Scientist: The target is a bacterial four-helix bundle protein: MQNDKSKFKDEFKRRIYRFALEIIRFIDELPKGNTCKIIGNQLLRSATSIGANIIEASAASSRKDYTNFFNYSLKSANETKFWLALLRDSGKADKDRTNILLKETNEIANILASSILTLKGKR

The starting design is an 84-residue minibinder: SEFRRRYRELAGMVMRLIEKARAGELTVDELADGLIAVRRFLNENEDLRNRENLDLMELADQLAEEAGLSDEEAEEVRRRLAAN

Structure prediction before any mutation:
Amino acid sequence: MQNDKSKFKDEFKRRIYRFALEIIRFIDELPKGNTCKIIGNQLLRSATSIGANIIEASAASSRKDYTNFFNYSLKSANETKFWLALLRDSGKADKDRTNILLKETNEIANILASSILTLKGKR
Amino acid sequence: SEFRRRYRELAGMVMRLIEKARAGELTVDELADGLIAVRRFLNENEDLRNRENLDLMELADQLAEEAGLSDEEAEEVRRRLAAN
């Protein structure tokens, strides 16, 4: 039986999924070239890992494992911010569009960090 | 700001490795030493690490491939990175 926390987690998973789709579209529209290929591959891996780790948490066998998957998801979100900022600051990607994605990545990371603090009993 | 300056230093370190890999000028030692330096920089800058946590093993694998390193050479990079 779902409760308000379960509804929030399902909505968050959908938000992460939509974010991953936006990242894929963004990567597909990057300038052609080996630098964008390298950075785009890393961006794709890190951005999709955010959701993959949350899905893995759903199958966790302990609170410790559950929290670890949230930590991995947060680390992936932070890595995603690095690759996005690198594309923006190197002039490879549109500043305004990239800043929109950076804002969403940051909000996802903040939710993950808050969830981790709750899981550890620090909030 | 000091945080932005440190971010730019990190970005420069990563970009230099990417550029050398694409030029075919990145040896096992240069890749391993470069990634260890990135890890050290992140460890010495906790606020940056918490925001910009990089998967250096995944980056090592991609840069080794782009640089044309052998499977044995790529494994050596991973071993050195894991040990440091």

Where do they meet?

Colleague: On a helical face of the target. Binder helix 1 covers a hydrophobic patch including target I38, I39, F82, W83 and L86. Helix 3 and the following loop run past target K75, N78, E79 and K81, and helix 4 lies along target I38, Q42 and R45. All structures and outcomes here are computed predictions, not measurements.

Scientist: What does D55F do in the binder's loop?

Colleague: It ranks far worse than the start. D55 forms a salt bridge with target R45, and its backbone hydrogen-bonds to target E79. With phenylalanine the binder cannot be placed reliably, plausibly because the arginine loses a charged partner.

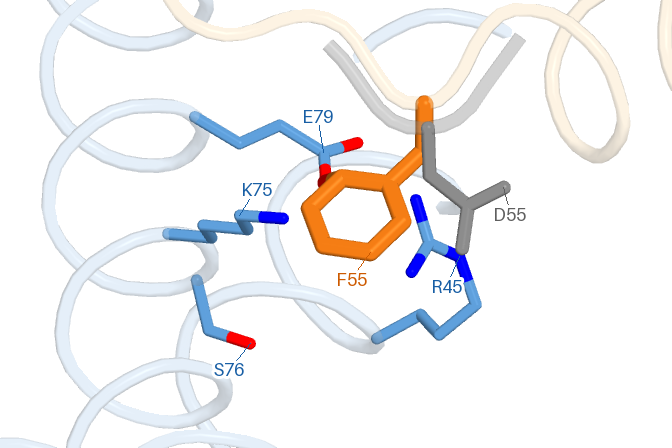
D55F beside target R45, K75, S76 and E79, with the old side chain gray, the new one orange and target residues blue. Each close-up shows one of several predicted models, with close polar atoms joined by dashes; the text goes by what most predictions agree on, which may be fewer bonds.

Scientist: And D55T/E58D/L59D?

Colleague: A large predicted loss, so the start remains the running best. Binder D55 and E58 meet target R45, while L59 rests against target Q42 and W83. The variant has no dependable fit. Removing the salt bridge or putting charge beside tryptophan could each be responsible.

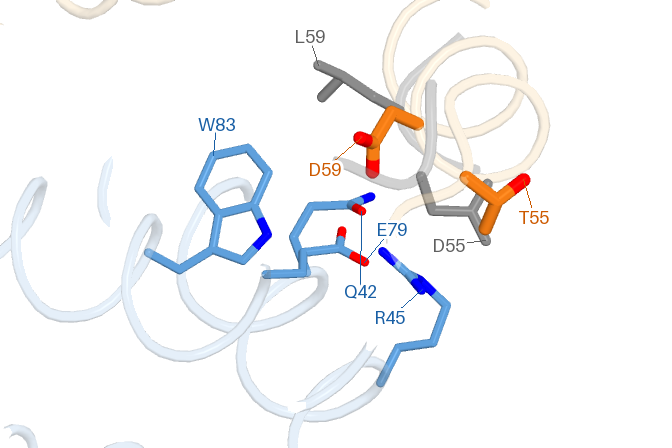
D55T and L59D overlaid on the earlier pose, near target Q42, R45, E79 and W83.

Scientist: What about E58N, in helix 4?

Colleague: It ranks better and becomes the running best. Glutamate simply lies against target R45, whereas asparagine keeps that contact and hydrogen-bonds to target Q42 and R45. The shorter, neutral amide, both donor and acceptor, seems better placed for this polar pair.

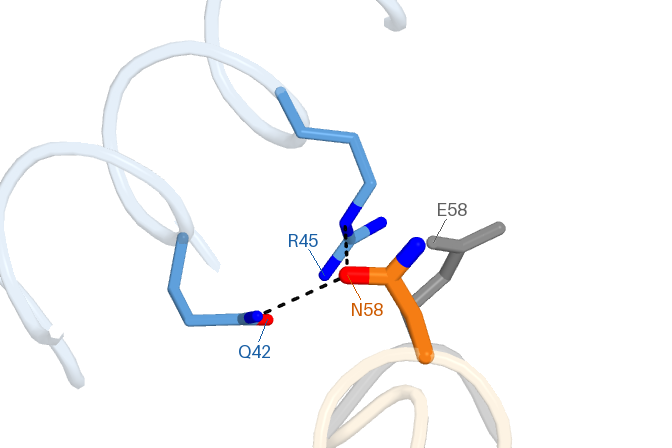
E58N with target Q42 and R45.

Scientist: How does A11K/N58Y fare on that design?

Colleague: It is far less likely to bind, by the model, and its placement is uncertain. A11, in helix 1, only grazes target F82 and L86, so lysine would bring bulk and charge toward a hydrophobic surface. Tyrosine may also be too large to reproduce N58's hydrogen bonds.

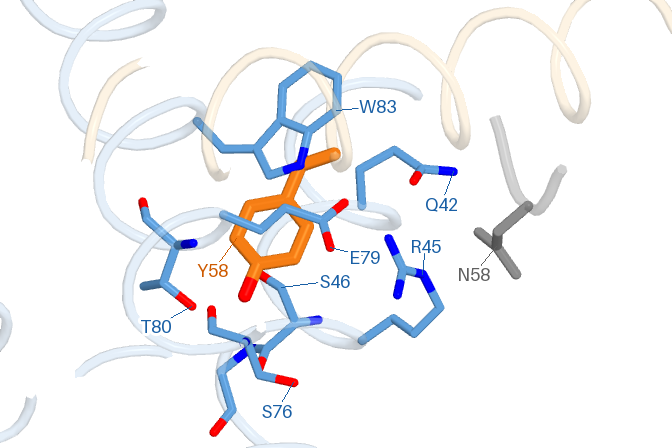
N58Y overlaid on the earlier pose, with target residues including Q42, R45, E79 and W83.

Scientist: What happens with E52F/L54T?

Colleague: A predicted gain, and both mutations carry forward. In helix 3, E52 touches target F82 and hydrogen-bonds to its backbone; F52 instead lies against target K81 and F82, whose aliphatic stem and ring may suit an aromatic neighbor. In the loop, T54 keeps leucine's contact with target W83 but loses target F82. Binder Y7 gains a hydrogen bond to target D89, and binder Q62 one to the backbone of target I38. Neither mutation can be credited alone.

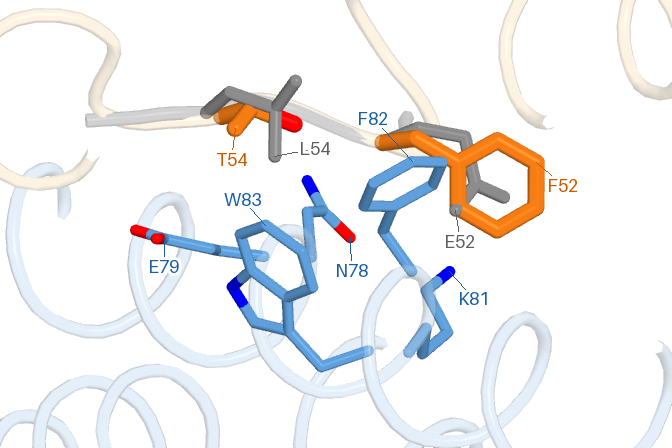
E52F and L54T among target N78, E79, K81, F82 and W83.

Scientist: And E19K/N53D/N58F?

Colleague: A much poorer predicted binder, with no settled arrangement. In the running best, helix 1's E19 has no lasting target contact, while the loop's N53 touches target K75. Phenylalanine cannot make N58's side-chain hydrogen bonds, a possible cause among these changes.

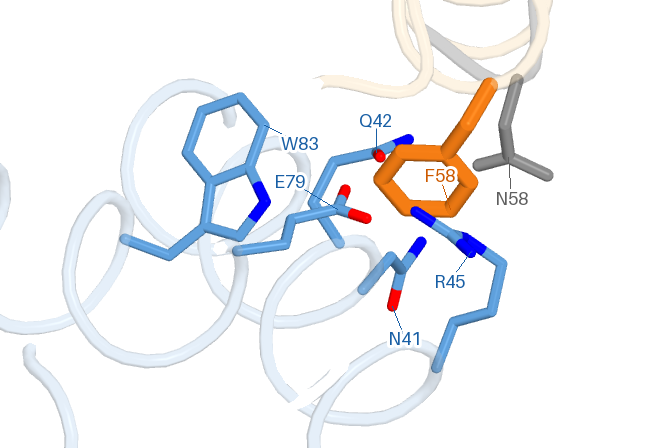
N58F overlaid on the earlier pose, near target N41, Q42, R45, E79 and W83.

Scientist: What does R22V do in helix 1?

Colleague: It ranks worse. Valine still touches target N34 but gives up arginine's hydrogen bond to target T35. Elsewhere, binder Y7 loses its bond to target D89, and binder T54 its contact with target W83, suggesting the effect spreads along the interface.

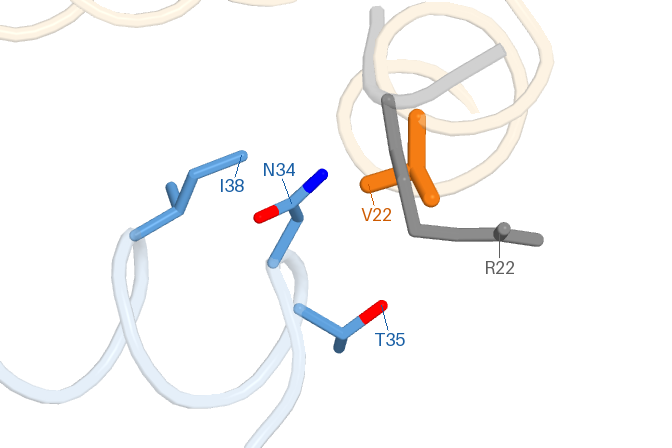
R22V beside target N34, T35 and I38.

Scientist: How about R22D/N58I?

Colleague: The pair is predicted to be strongly deleterious. D22 hydrogen-bonds to target N34 as well as T35, but I58 only leans on target R45, without asparagine's hydrogen bonds. Binder D55 loses its salt bridge, and binder T54 leaves target W83. Disruption around that arginine probably outweighs the added bond.

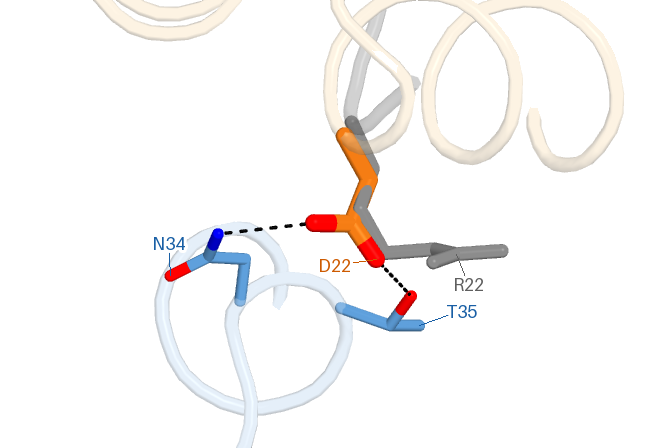
R22D with target N34 and T35.

Scientist: And R39N, in binder helix 2?

Colleague: It ranks far worse. Neither residue touches the target consistently. Binder Y7 gains a hydrogen bond to the backbone of target L86, and binder T54 loses target W83, but these contacts don't explain so large a drop.

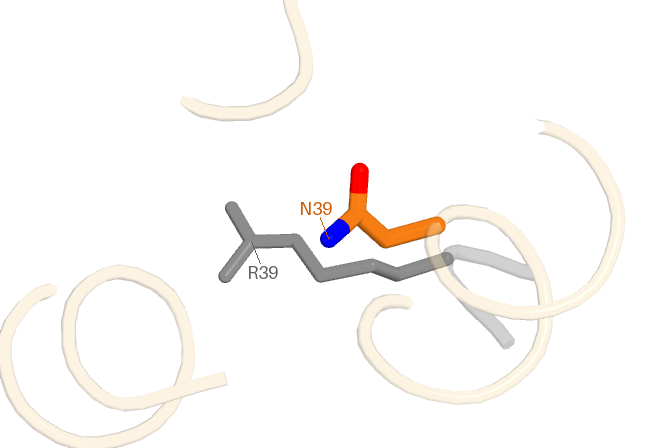
R39N, with no target residue close enough to draw.

Scientist: What comes of F52L/Q62L?

Colleague: A large predicted loss. L52 meets target N78 instead of K81 and F82. In helix 4, L62 touches target I38 and N41 but lacks glutamine's hydrogen bonds to target Q42 and the I38 backbone. The binder shifts, and its Y7, V14 and R22 lose interactions with target D89, F82 and N34, respectively. Either mutation might remove an anchor.

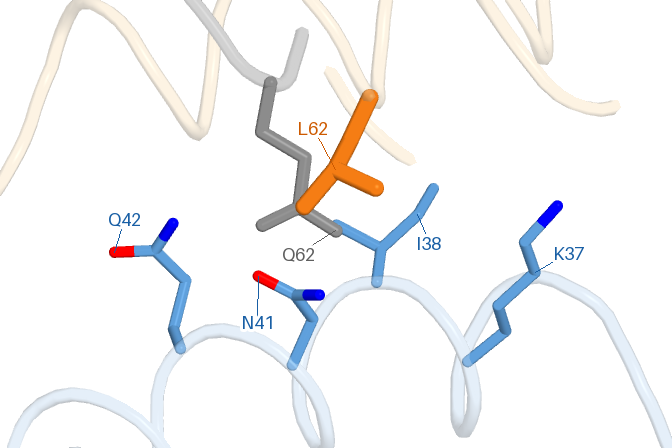
Q62L among target K37, I38, N41 and Q42.

Scientist: And Q62M by itself?

Colleague: By the model, it is much less likely to bind, and no reliable complex emerges. Methionine is about glutamine's size but lacks the amide, which suggests that hydrogen bonding matters here beyond filling the space beside target I38.

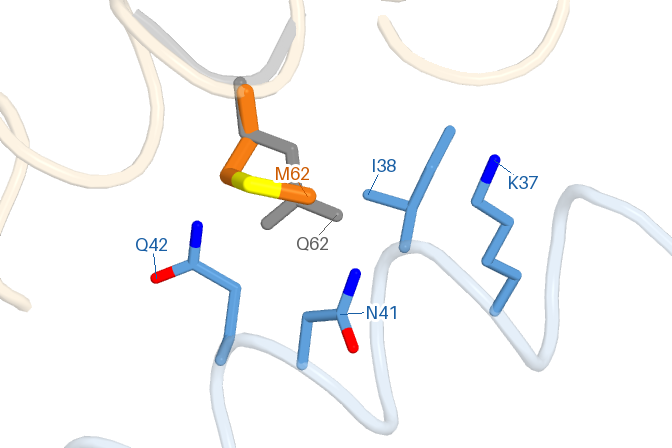
Q62M beside target K37, I38, N41 and Q42.

Scientist: How does A11R compare?

Colleague: It ranks far worse, with its position on the target unresolved. Alanine just brushes target L86. That light contact may mark a tight hydrophobic gap unsuited to a long, charged side chain, consistent with the variant containing A11K.

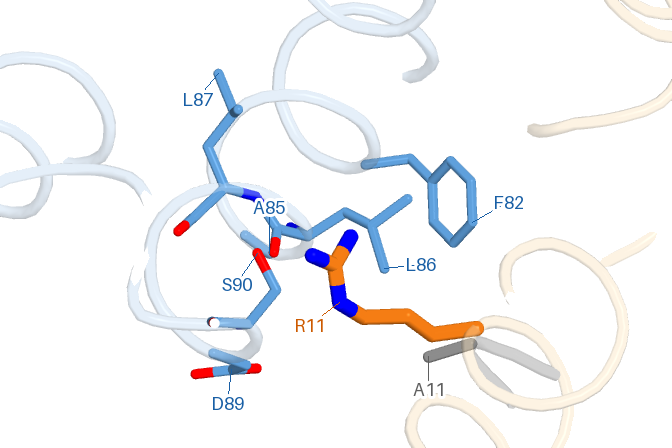
A11R overlaid on the earlier pose, with target residues including F82, A85, L86 and D89.

Scientist: What about F52Y/L63K?

Colleague: It is a far poorer predicted binder, without a trustworthy placement. Tyrosine adds a hydroxyl to the ring beside target K81 and F82. Lysine puts charge where helix 4's L63 meets the hydrophobic target I38. Either could be costly.

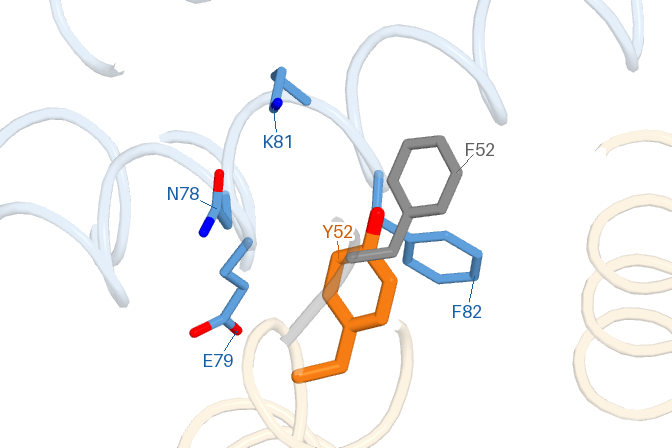
F52Y overlaid on the earlier pose, near target N78, E79, K81 and F82.

Scientist: And F52S?

Colleague: A large predicted loss, leaving no clear binding mode. Serine is small and polar, so it presumably cannot replace the ring's broad contact with target K81 and F82.

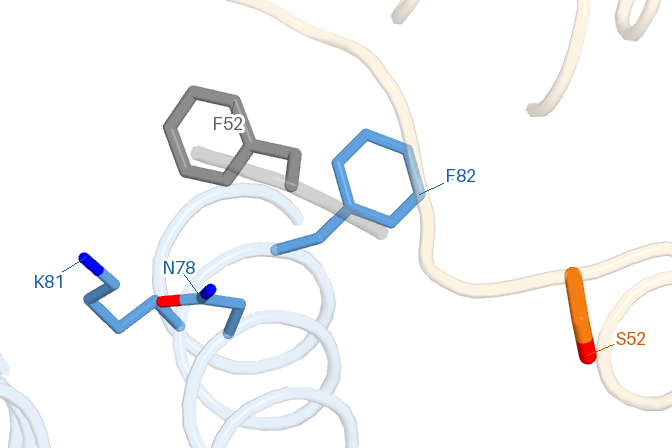
F52S overlaid on the earlier pose, beside target N78, K81 and F82.

Scientist: What does Y7F/V14L do in helix 1?

Colleague: It ranks far worse, and the complex is poorly defined. Y7 touches target F82, A85 and D89, hydrogen-bonding to target D89 and the A85 backbone; phenylalanine lacks the hydroxyl for that. V14 nestles against target F82 and W83, where leucine might be crowded. The effects cannot be separated.

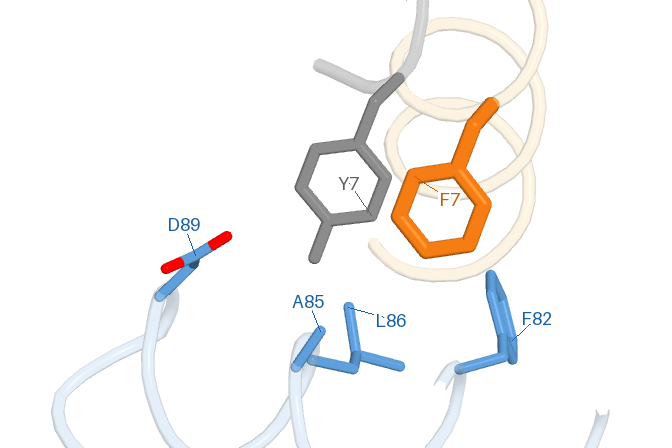
Y7F with target F82, A85, L86 and D89.

Scientist: How about M15Q/E19S/T54S?

Colleague: It is predicted to be strongly deleterious, with no dependable fit. Helix 1's M15 covers target L86, and T54 touches target W83, while E19 has no regular partner. Glutamine adds polarity and S54 lacks threonine's methyl group, so both hydrophobic contacts may suffer.

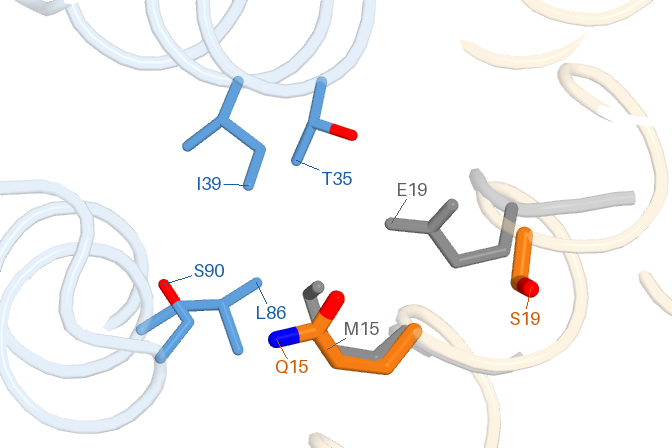
M15Q and E19S near target T35, I39, L86 and S90.

Scientist: And F52N?

Colleague: It is far less likely to bind, by the model, and cannot be positioned with confidence. Like serine, asparagine probably offers too little nonpolar surface to target K81 and F82. Glutamate is tolerated here in earlier designs, but those have binder L54, so dependence on the ring may vary with that neighbor.

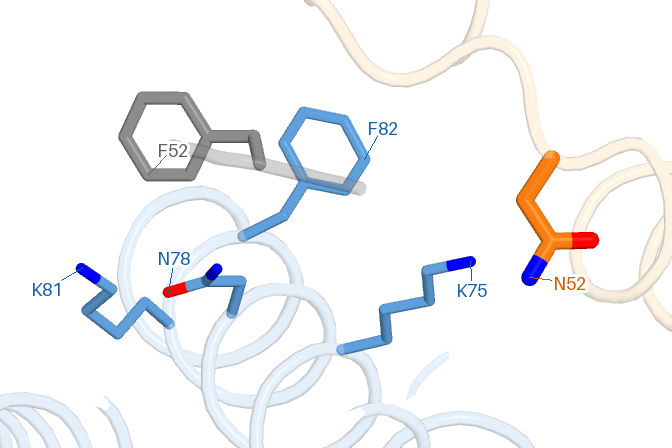
F52N overlaid on the earlier pose, near target K75, N78, K81 and F82.

Scientist: What happens with M15V?

Colleague: A large predicted loss, with an uncertain binding geometry. Valine is hydrophobic but short and branched, so it may fail to reach target L86 as methionine does. It is also less favorable in a helix.

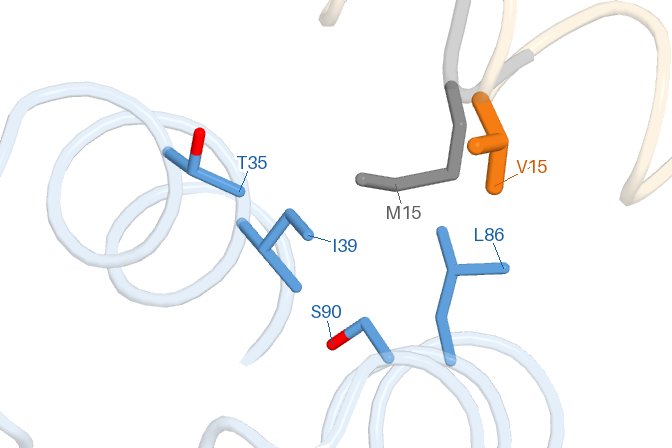
M15V beside target T35, I39, L86 and S90.

Scientist: And R22V/R39N/T54L?

Colleague: It ranks better and becomes the running best. V22 keeps target N34 without the bond to target T35, and N39 still has no persistent target contact. L54 reaches both target F82 and W83, where threonine meets only the latter, and binder F52 gains a backbone-to-backbone hydrogen bond with target E79. Since R22V and R39N each rank worse alone, the restored leucine may compensate, though no variant isolates it.

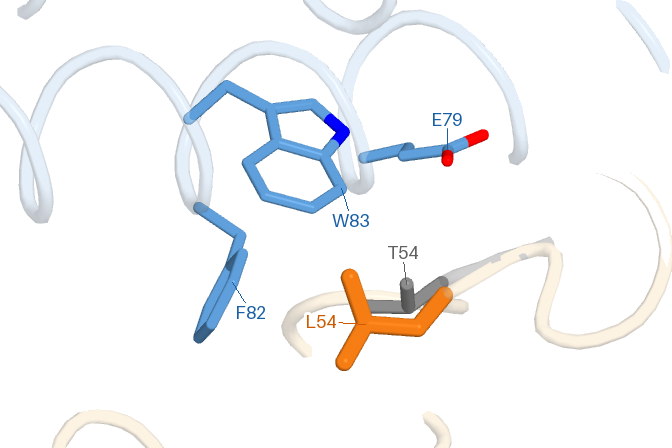
T54L with target E79, F82 and W83.

Scientist: Which design is best overall?

Colleague: That one, which differs from the start by R22V/R39N/E52F/E58N. It ranks far better than the start, and its predicted interface is confident. Its sequence is: SEFRRRYRELAGMVMRLIEKAVAGELTVDELADGLIAVNRFLNENEDLRNRFNLDLMNLADQLAEEAGLSDEEAEEVRRRLAAN

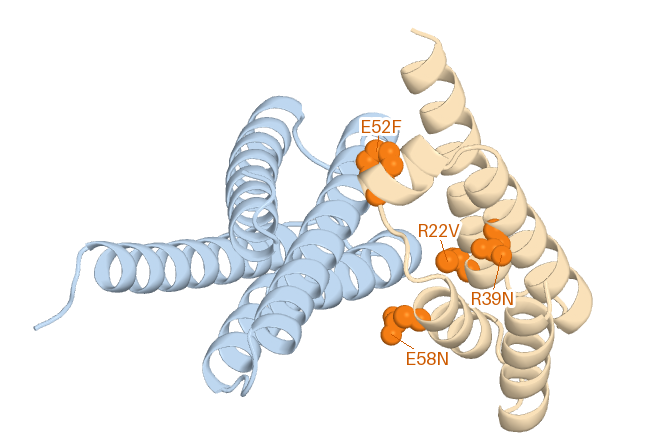
The whole final complex, target pale blue and binder pale orange, with side chains that differ from the start as orange spheres.

Scientist: So what does this target want from a binder?

Colleague: The predictions favor hydrophobic cover for target F82 and W83, supplied by binder L10, V14, F52, L54 and L59. They favor a long nonpolar side chain at binder position 15, reaching target I39 and L86, while binder I18 and L63 cover target I38.

Around that core, they favor specific polar partners: binder D55 for a salt bridge to target R45, an amide at 58 for target Q42 and R45, and another at 62 for target Q42. Binder Y7 offers its hydroxyl to target D89.

They disfavor long, charged residues at binder position 11, small polar ones at 52, at least alongside T54, and hydrophobic replacements at 55, 58 or 62. Binder V22 and N39 are favored only as part of the combination with L54, so neither is a mutation to copy alone.